# A Nanobody Against a TRAM Domain: A Study in Molecular Recognition

## The two molecules

The target is a TRAM domain-containing protein from Bacillales, possibly one domain of a longer chain. TRAM domains are small folds commonly associated with RNA binding. The binder is a nanobody of 120 residues. Residues are numbered sequentially along each chain, not by an antibody scheme.

Target sequence: MVKTGQTVPLKIKRLGINGEGIGYFKRLIIFVPYALPKEEVLVKITKATPRYAEGELIKVKKTSKDRVVAPCPVYYECGGCQLQHLA

Starting binder sequence: QVQLQESGGGLVQAGGSLRLSCAASGSDEIFNFMDWDRQAPGKQRELVATIDDDGDPDYADSVKGRFTISRDNAKNTVYLQMNSLKPEDTAVYYCNAFLLDEYNRLYDYWGQGTQVTVSS

This is the structural model for those sequences.
Amino acid sequence: MVKTGQTVPLKIKRLGINGEGIGYFKRLIIFVPYALPKEEVLVKITKATPRYAEGELIKVKKTSKDRVVAPCPVYYECGGCQLQHLA
Amino acid sequence: QVQLQESGGGLVQAGGSLRLSCAASGSDEIFNFMDWDRQAPGKQRELVATIDDDGDPDYADSVKGRFTISRDNAKNTVYLQMNSLKPEDTAVYYCNAFLLDEYNRLYDYWGQGTQVTVSS
Repeated sequence: MVKTGQTVPLKIKRLGINGEGIGYFKRLIIFVPYALPKEEVLVKITKATPRYAEGELIKVKKTSKDRVVAPCPVYYECGGCQLQHLA
Repeated sequence: QVQLQESGGGLVQAGGSLRLSCAASGSDEIFNFMDWDRQAPGKQRELVATIDDDGDPDYADSVKGRFTISRDNAKNTVYLQMNSLKPEDTAVYYCNAFLLDEYNRLYDYWGQGTQVTVSS
């Protein structure tokens, strides 16, 4: 079980409908805004229920290739690349 | 309409083995988790083992090294191999399947349970 304020390491598996990262901790689904698939992150739990939790992204320990590969000139020209999460 | 059907329970002597199965019908979905929980008389239901959609398992400390969870996604079935059984493993074992769909809706499905009894 996780508790609000607890810090957990997490691997992000996919994005949810609102663009948030989704990862697993045991049998718990954790939603993490601004995290990208395949990233390994450190998350502070902000809400905990028996079935899911929400977390604040503290640190990206291993970044996604997609985060690194999205250059700024393409972003400026496309204007709509919101899911790339530029730092 | 998703239905979970457990099988493989029964009576076994301590030190013996059983293999539980749970088949999901009514959906072709790959569940995010498929789990085994158990409830002994007078005790709360507890997680025994869980396996995610990548095949990564996790176990309660009381069963580590004795039980093995696995799943066959083509058959939409989860298994629990129970070795070195002890009288304290006596319980009703429940299959659980959990789905987070693409709209962030949560679905939690439970089987009716199968009795496992381990005699001294």

Every effect on binding described here, like every structure, comes from a structure prediction model; nothing was measured in a laboratory.

## The site

The target offers strands bearing K13, R14, G16, I22, Y24, L28, I29, F31 and Y52, and loops bearing I17, N18, K26, R27 and R51. It is therefore a surface of two characters: nonpolar side chains, with several lysines and arginines close by.

The starting binder met the basic residues with acids. D35 in CDR1 and D37 in the framework paired with R27, D52 and D54 in CDR2 with K13, and D108 in CDR3 with R51. Against the nonpolar part it set F33 from CDR1 and F98 and L100 from CDR3. This binder was the first reference.

## R27 and the CDR3 loop

The first mutant carried D35E + T50Y. The complex formed by the target and this binder is predicted to be about as tight as the reference's, so the reference stayed as it was. D35 had formed a salt bridge with the target's R27, and E35 kept it. T50, in CDR2, had packed on R27; Y50 covered K26 as well. Elsewhere, D53 gained a salt bridge with K13, while D37 lost its own with R27 and the backbone of L100 lost a hydrogen bond to R14. These gains and losses may roughly have cancelled.

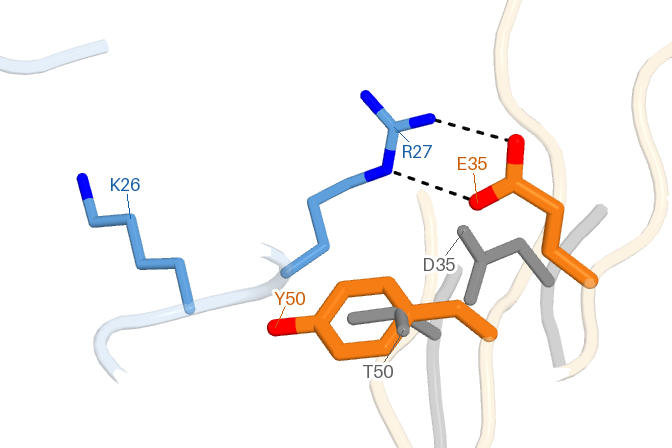
D35E + T50Y beside the target's K26 and R27, with the old side chains in gray, the new ones in orange and the target residues in blue. Throughout, dashed lines are the polar contacts of just the one model drawn; the description keeps to bonds found in a majority of the models.

The next mutant combined N96E + L100F + Y103G, all in CDR3. It is predicted to underperform the reference by a wide margin, and was not carried forward. In the reference, N96 made only slight contact with R27, L100 lay against I22, I29 and F31 while its backbone bonded to R14, and Y103 covered I17. The mutant's interface could not be modelled reliably, so its new contacts are unknown. Glycine has no side chain with which to cover I17, which may have contributed, but the three mutations cannot be separated.

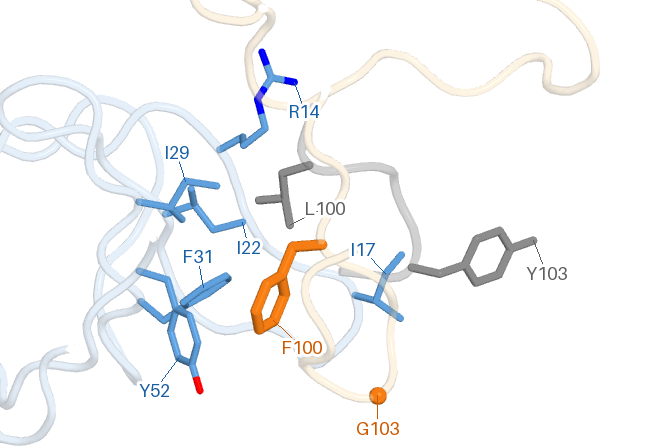
L100F + Y103G, with the target's R14, I17, I22, I29, F31 and Y52.

## K26, E20 and the loops that face them

G55L + D58Y changed two CDR2 positions. Following these mutations, predicted binding to the target was plainly enhanced, and the mutant became the new reference. Residue 55 had no steady contact with the target either as glycine or as leucine. D58 had only grazed K26, whereas Y58 packed on it. The larger aromatic side chain probably offers K26 more surface, though the share owed to L55 remains open. The backbone hydrogen bond from L100 to R14 was absent in this complex.

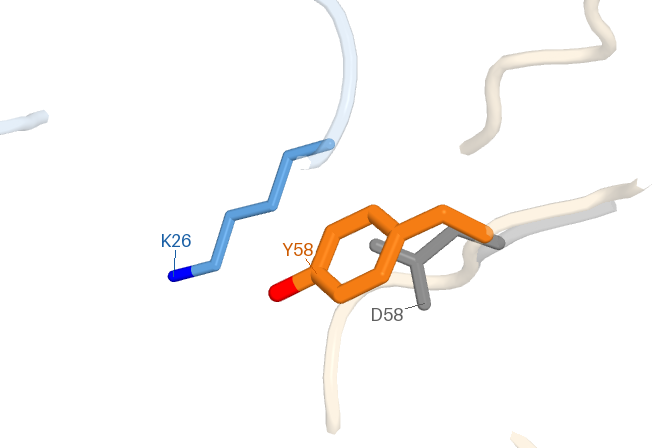
D58Y beside the target's K26.

On this reference, N96I + N104F altered two asparagines of CDR3. It would seem from the prediction that this pair leaves affinity for the target far lower, and the reference was retained. N96 had hydrogen-bonded to R51; N104 had packed on I17 and hydrogen-bonded to E20. No dependable interface emerged for the mutant. The side chains of isoleucine and phenylalanine cannot form hydrogen bonds, so the loss of both polar links is a likely reason.

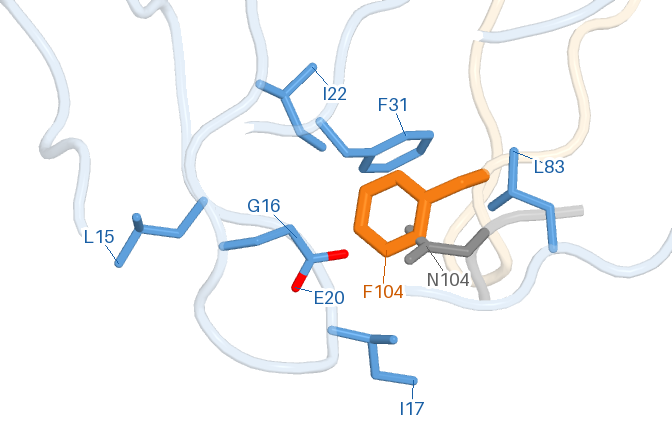
N104F among the target's L15, G16, I17, E20, I22, F31 and L83.

## From R27 to the nonpolar strands

T50R + D53P + F98Y touched CDR2 twice and CDR3 once. With this mutant, binding to the target is expected to decrease greatly relative to the reference, which stood. T50 had packed on R27, D53 had both hydrogen-bonded to and packed on Y24, and F98 had rested on I29 and R51. What replaced these contacts is unclear, because the predicted complex was not trustworthy. An arginine at position 50 would bring positive charge towards R27, and repulsion there may have played a part. P53 and Y98 could also have contributed.

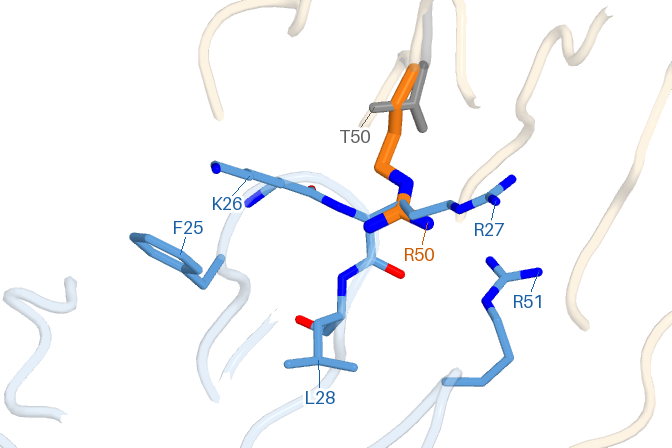
T50R laid onto the earlier design's pose, near the target's F25, K26, R27, L28 and R51.

The mutant F33D + D54N + Y103Q followed. Its complex with the target is predicted to be far looser than the reference's, and it was set aside. F33, in CDR1, had spread over Y24, R27, L28 and I29. D54, in CDR2, had paired with K13, and Y103 had covered I17. The model settled on no convincing arrangement for the new side chains. A small, charged aspartate cannot supply the nonpolar surface of phenylalanine, a probable weakness of this mutant, though not shown to be the only one.

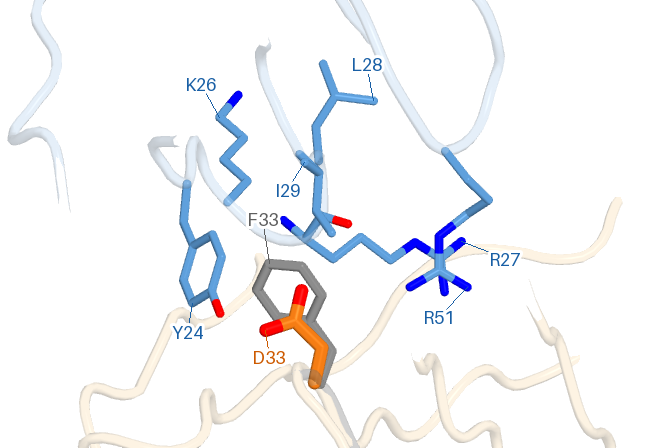
F33D laid onto the earlier design's pose, with the target's Y24, K26, R27, L28, I29 and R51.

## K13 and its acidic neighbours

D54N + Y58W, both in CDR2, came next. The binder with these mutations is predicted to underperform the reference, which was kept. D54 had held K13 through a salt bridge; N54 merely brushed against it. Tyrosine and tryptophan at position 58 both packed on K26. The lost charge pair at K13 is the visible difference and the likelier cause, though the tryptophan cannot be excluded.

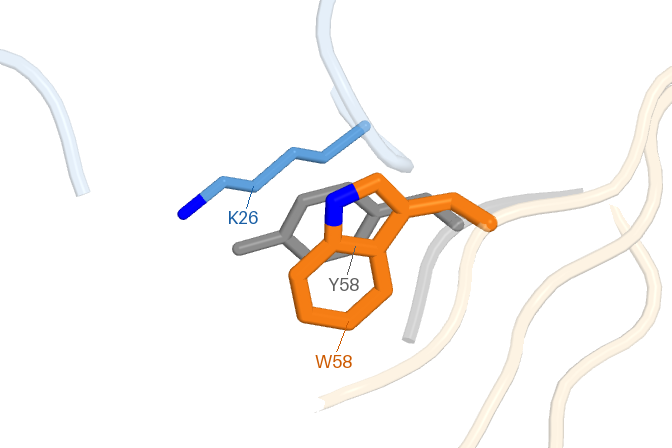
Y58W beside the target's K26.

D52N + N104R joined a CDR2 mutation to one in CDR3. Following them, predicted binding to the target was essentially unaltered, and the reference did not change. D52 had paired with K13 and packed on Y24; N52 kept only the packing. N104 had touched I17 and hydrogen-bonded to E20, while R104 formed salt bridges with E20 and E54 and packed on F31. L100 lost its contact with I22, and Y103 its contact with I17. The new charge pairs may have offset these losses.

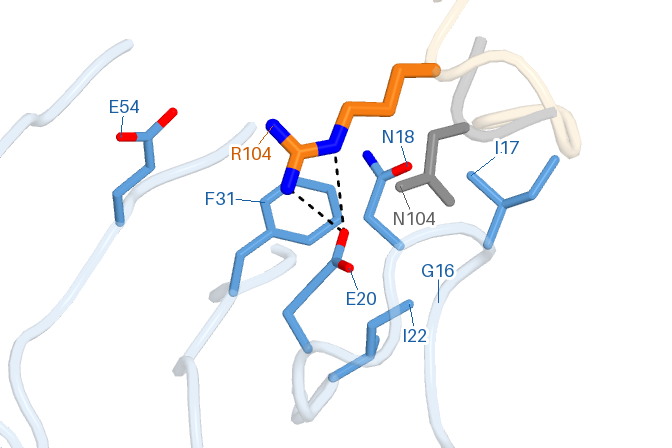
N104R among the target's G16, I17, N18, E20, I22, F31 and E54.

## R51 and the CDR3 side chains around it

D35Q + F98E changed one residue in CDR1 and one in CDR3. It would seem from the prediction that the pair leaves affinity for the target much lower, so the reference was retained. There, D35 had packed on R27 and formed salt bridges with both R27 and R51, and F98 had packed on I29 and R51. The mutant yielded no interface that could be read with confidence. Glutamine is neutral and cannot replace the salt bridges of D35, a plausible reason that also fits the harmless D35E seen earlier.

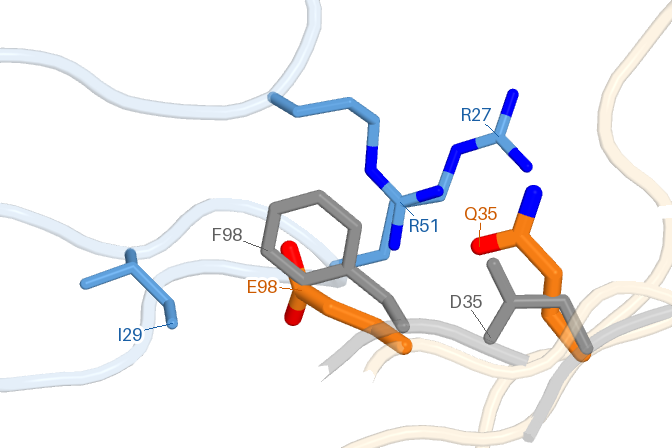
D35Q + F98E laid onto the earlier design's pose, with the target's R27, I29 and R51.

F33W + N96K + D108N was then tried. With this mutant, binding to the target is expected to decrease sharply relative to the reference, which remained in place. F33 had covered Y24, R27, L28 and I29; N96 had hydrogen-bonded to R51, and D108 had formed a salt bridge with it. The new contacts could not be established. Lysine adds positive charge near R51 while asparagine removes a negative one, a change that probably disfavors the complex. The effect of W33 was not isolated.

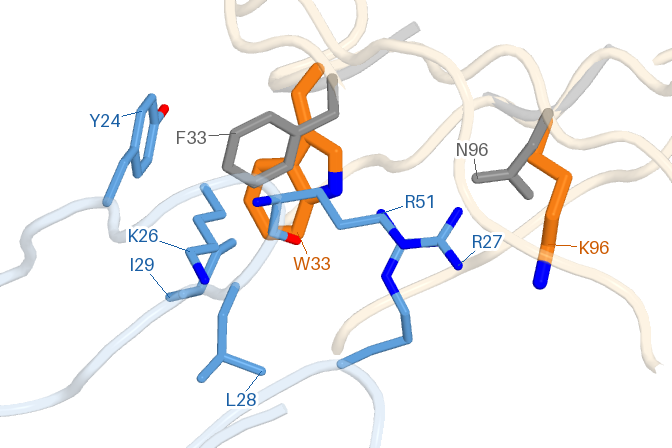
F33W + N96K laid onto the earlier design's pose, with the target's Y24, K26, R27, L28, I29 and R51.

## R14, I17 and R51

N32D + D52N + N104D placed one mutation in each CDR. The complex formed by the target and this binder is predicted to be tighter than the reference's, and the mutant became the new reference. N32 had hydrogen-bonded to Y24 and packed on I29. D32 kept both contacts, packed on Y24 too, and formed a salt bridge with R14. N52 gave up the pairing with K13 but still packed on Y24, while D53 gained a salt bridge with K13. N104 had packed on I17 and hydrogen-bonded to E20; D104 packed on G16 and I17, and its side chain hydrogen-bonded to the backbone of I17. The new charge pair with R14 probably helped, but the credit belongs to the three together.

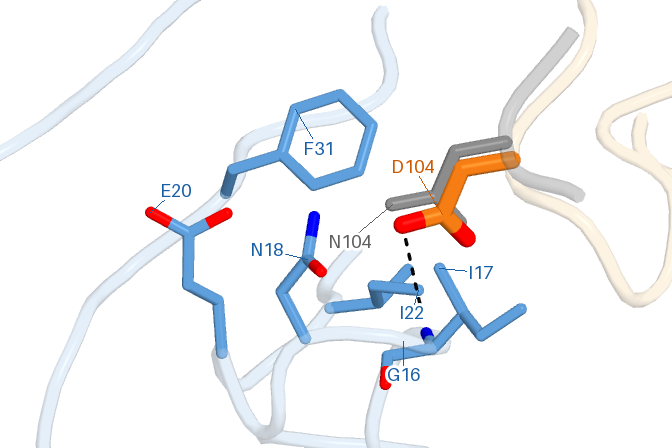
N104D among the target's G16, I17, N18, E20, I22 and F31.

P57A + D108E was tested on this reference. The binder carrying it is predicted to underperform the reference, which was kept. Residue 57, in CDR2, had no steady contact with the target before or after. At position 108, in CDR3, aspartate and glutamate both formed a salt bridge with R51. The contacts therefore do not explain the decline.

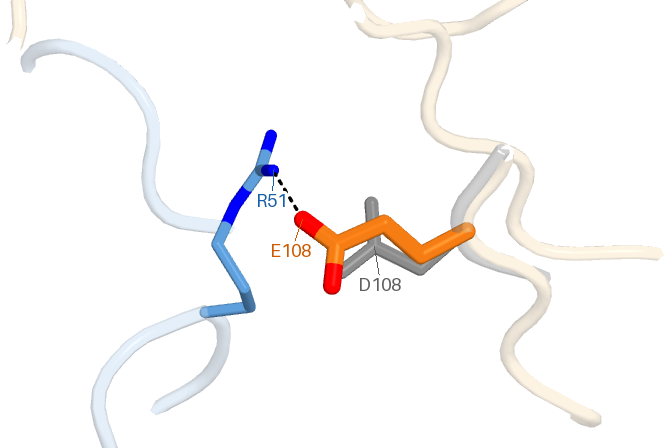
D108E beside the target's R51.

F98L + Y103E + D108E altered three CDR3 positions. Following these mutations, predicted binding to the target was enhanced, and this mutant became the reference. L98 packed on I29 and R51 as F98 had, E103 still covered I17, and E108 preserved the salt bridge with R51. F33 additionally packed on K26. These modest differences do not fully account for the improvement. D108E had also been present in the weaker mutant with P57A, so it cannot be credited on its own.

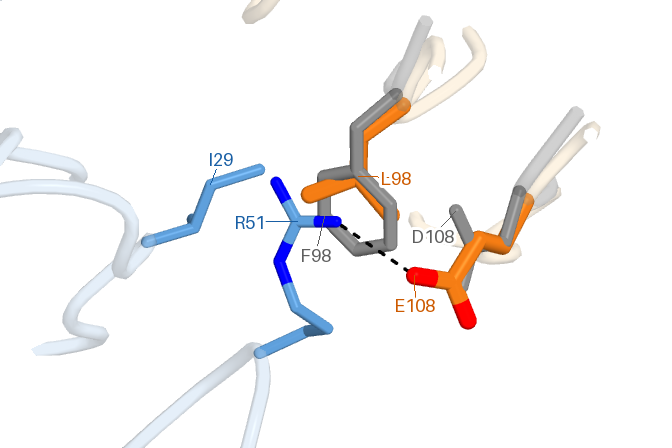
F98L + D108E beside the target's I29 and R51.

## Y24, K26 and their partners

N52S + L98F paired a CDR2 mutation with a return to the starting residue at position 98. It would seem from the prediction that affinity for the target is left far lower, and the reference was unchanged. N52 had packed on Y24, and L98 on I29 and R51. No firm contacts could be assigned to the mutant. Serine is smaller than asparagine and may cover Y24 less well. Phenylalanine had served at position 98 in earlier references, so it is not excluded in every context.

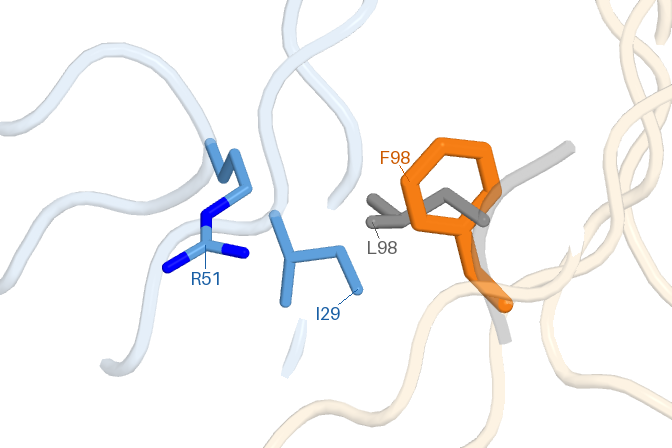
L98F beside the target's I29 and R51.

Y58G + N96Y + L106H came next. With this mutant, binding to the target is expected to decrease greatly relative to the reference, which was retained. Y58 had packed on K26, N96 had hydrogen-bonded to R51, and L106, in CDR3, had made slight contact with I29, R51 and Y52. The mutant's own interface stayed unresolved. Glycine at position 58 offers no side chain to cover K26, one likely loss among three simultaneous changes.

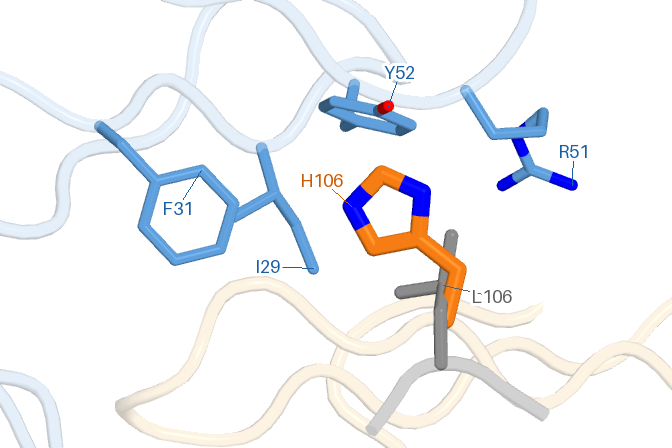
L106H laid onto the earlier design's pose, with the target's I29, F31, R51 and Y52.

## The basic residues and the nonpolar strands

D32L + D53G + E108M replaced an acid in each CDR. The complex is predicted to be much looser than the reference's, and the mutant was not adopted. D32 had paired with R14, hydrogen-bonded to Y24 and packed on Y24 and I29. D53 had paired with K13 while bonding to and packing on Y24, and E108 had paired with R51. Although the mutant's pose was uncertain, none of the new residues carries a charge, so the loss of three salt bridges is the probable reason.

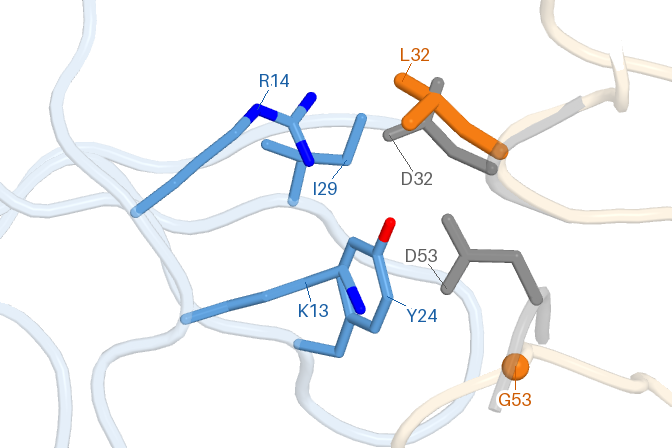
D32L + D53G laid onto the earlier design's pose, with the target's K13, R14, Y24 and I29.

F33N + N52D + E108D changed one position in each CDR. This binder is predicted to fall far short of the reference, which held its place. F33 had covered Y24, K26, R27, L28 and I29, N52 had packed on Y24, and E108 had paired with R51. No reliable contacts were available for the mutant. Aspartate had been present at both 52 and 108 in earlier references, so the loss of the aromatic bulk of F33 is the likeliest reason, though not a proven one.

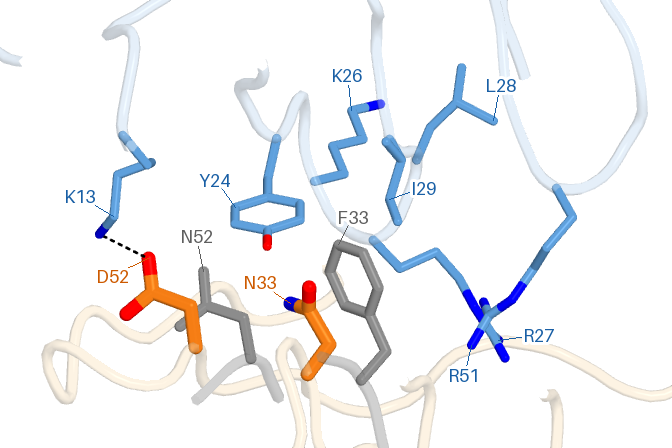
F33N + N52D, with the target's K13, Y24, K26, R27, L28, I29 and R51.

D53L + L100K + E108D was also examined. Following these mutations, predicted binding to the target was greatly reduced, and the reference stood. D53 had paired with K13 and contacted Y24, L100 had packed on I22, I29 and F31, and E108 had paired with R51. The model again gave no secure picture of the altered interface. Lysine would put a positive charge among the nonpolar side chains that L100 had covered, which probably contributed.

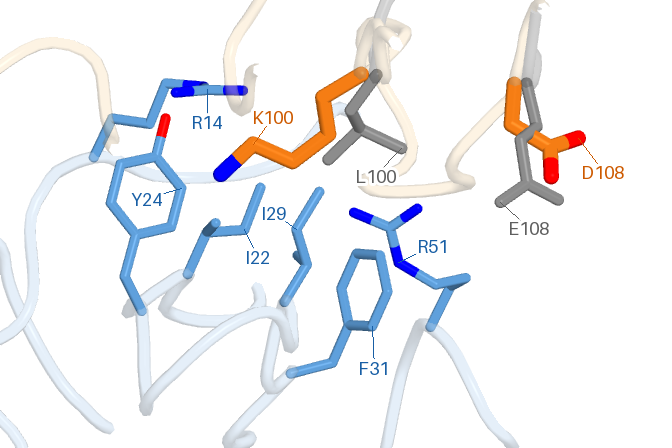
L100K + E108D laid onto the earlier design's pose, with the target's R14, I22, Y24, I29, F31 and R51.

## The best design

The best design was the mutant that introduced F98L + Y103E + D108E. Relative to the starting binder, it carries N32D + D52N + G55L + D58Y + F98L + Y103E + N104D + D108E, and it is predicted to bind far better.

Best binder sequence: QVQLQESGGGLVQAGGSLRLSCAASGSDEIFDFMDWDRQAPGKQRELVATINDDLDPYYADSVKGRFTISRDNAKNTVYLQMNSLKPEDTAVYYCNALLLDEEDRLYEYWGQGTQVTVSS

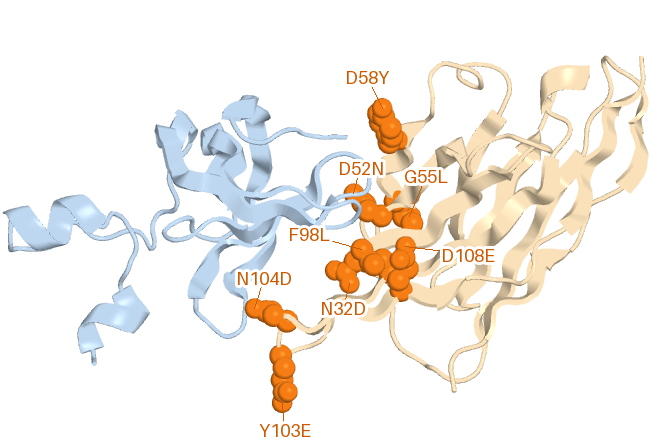
The whole complex of the best design, with the target in pale blue, the binder in pale orange and the side chains that differ from the start as orange spheres.

## What this target wants from a binder

The predictions favor acids opposite the basic residues: D32 for R14, D53 and D54 for K13, D35 for R27 and R51, and an acid at 108 for R51. Glutamate was tolerated at 35, and either acid formed the salt bridge at 108. Neutral replacements at these positions appeared only in weaker mutants, always alongside other mutations.

For the nonpolar strands, the predictions favor phenylalanine at 33 and leucine at 100. Aspartate, asparagine and tryptophan at 33, and phenylalanine and lysine at 100, all occurred in much weaker combinations. Position 98 accepted phenylalanine or leucine, depending on context, while mutants with tyrosine or glutamate there fared badly.

Around this core, Y58 suits K26, N52 packs on Y24, and N96 supplies a hydrogen bond to R51. D104 and E103 serve the region around I17. R104 was also tolerated, in company with D52N.

The predictions advise against adding positive charge near R27 or R51, placing charge among the nonpolar strands, or trimming contact residues to glycine. Because most mutations were tested in groups, these are preferences for the next design to test, not rules for each residue alone.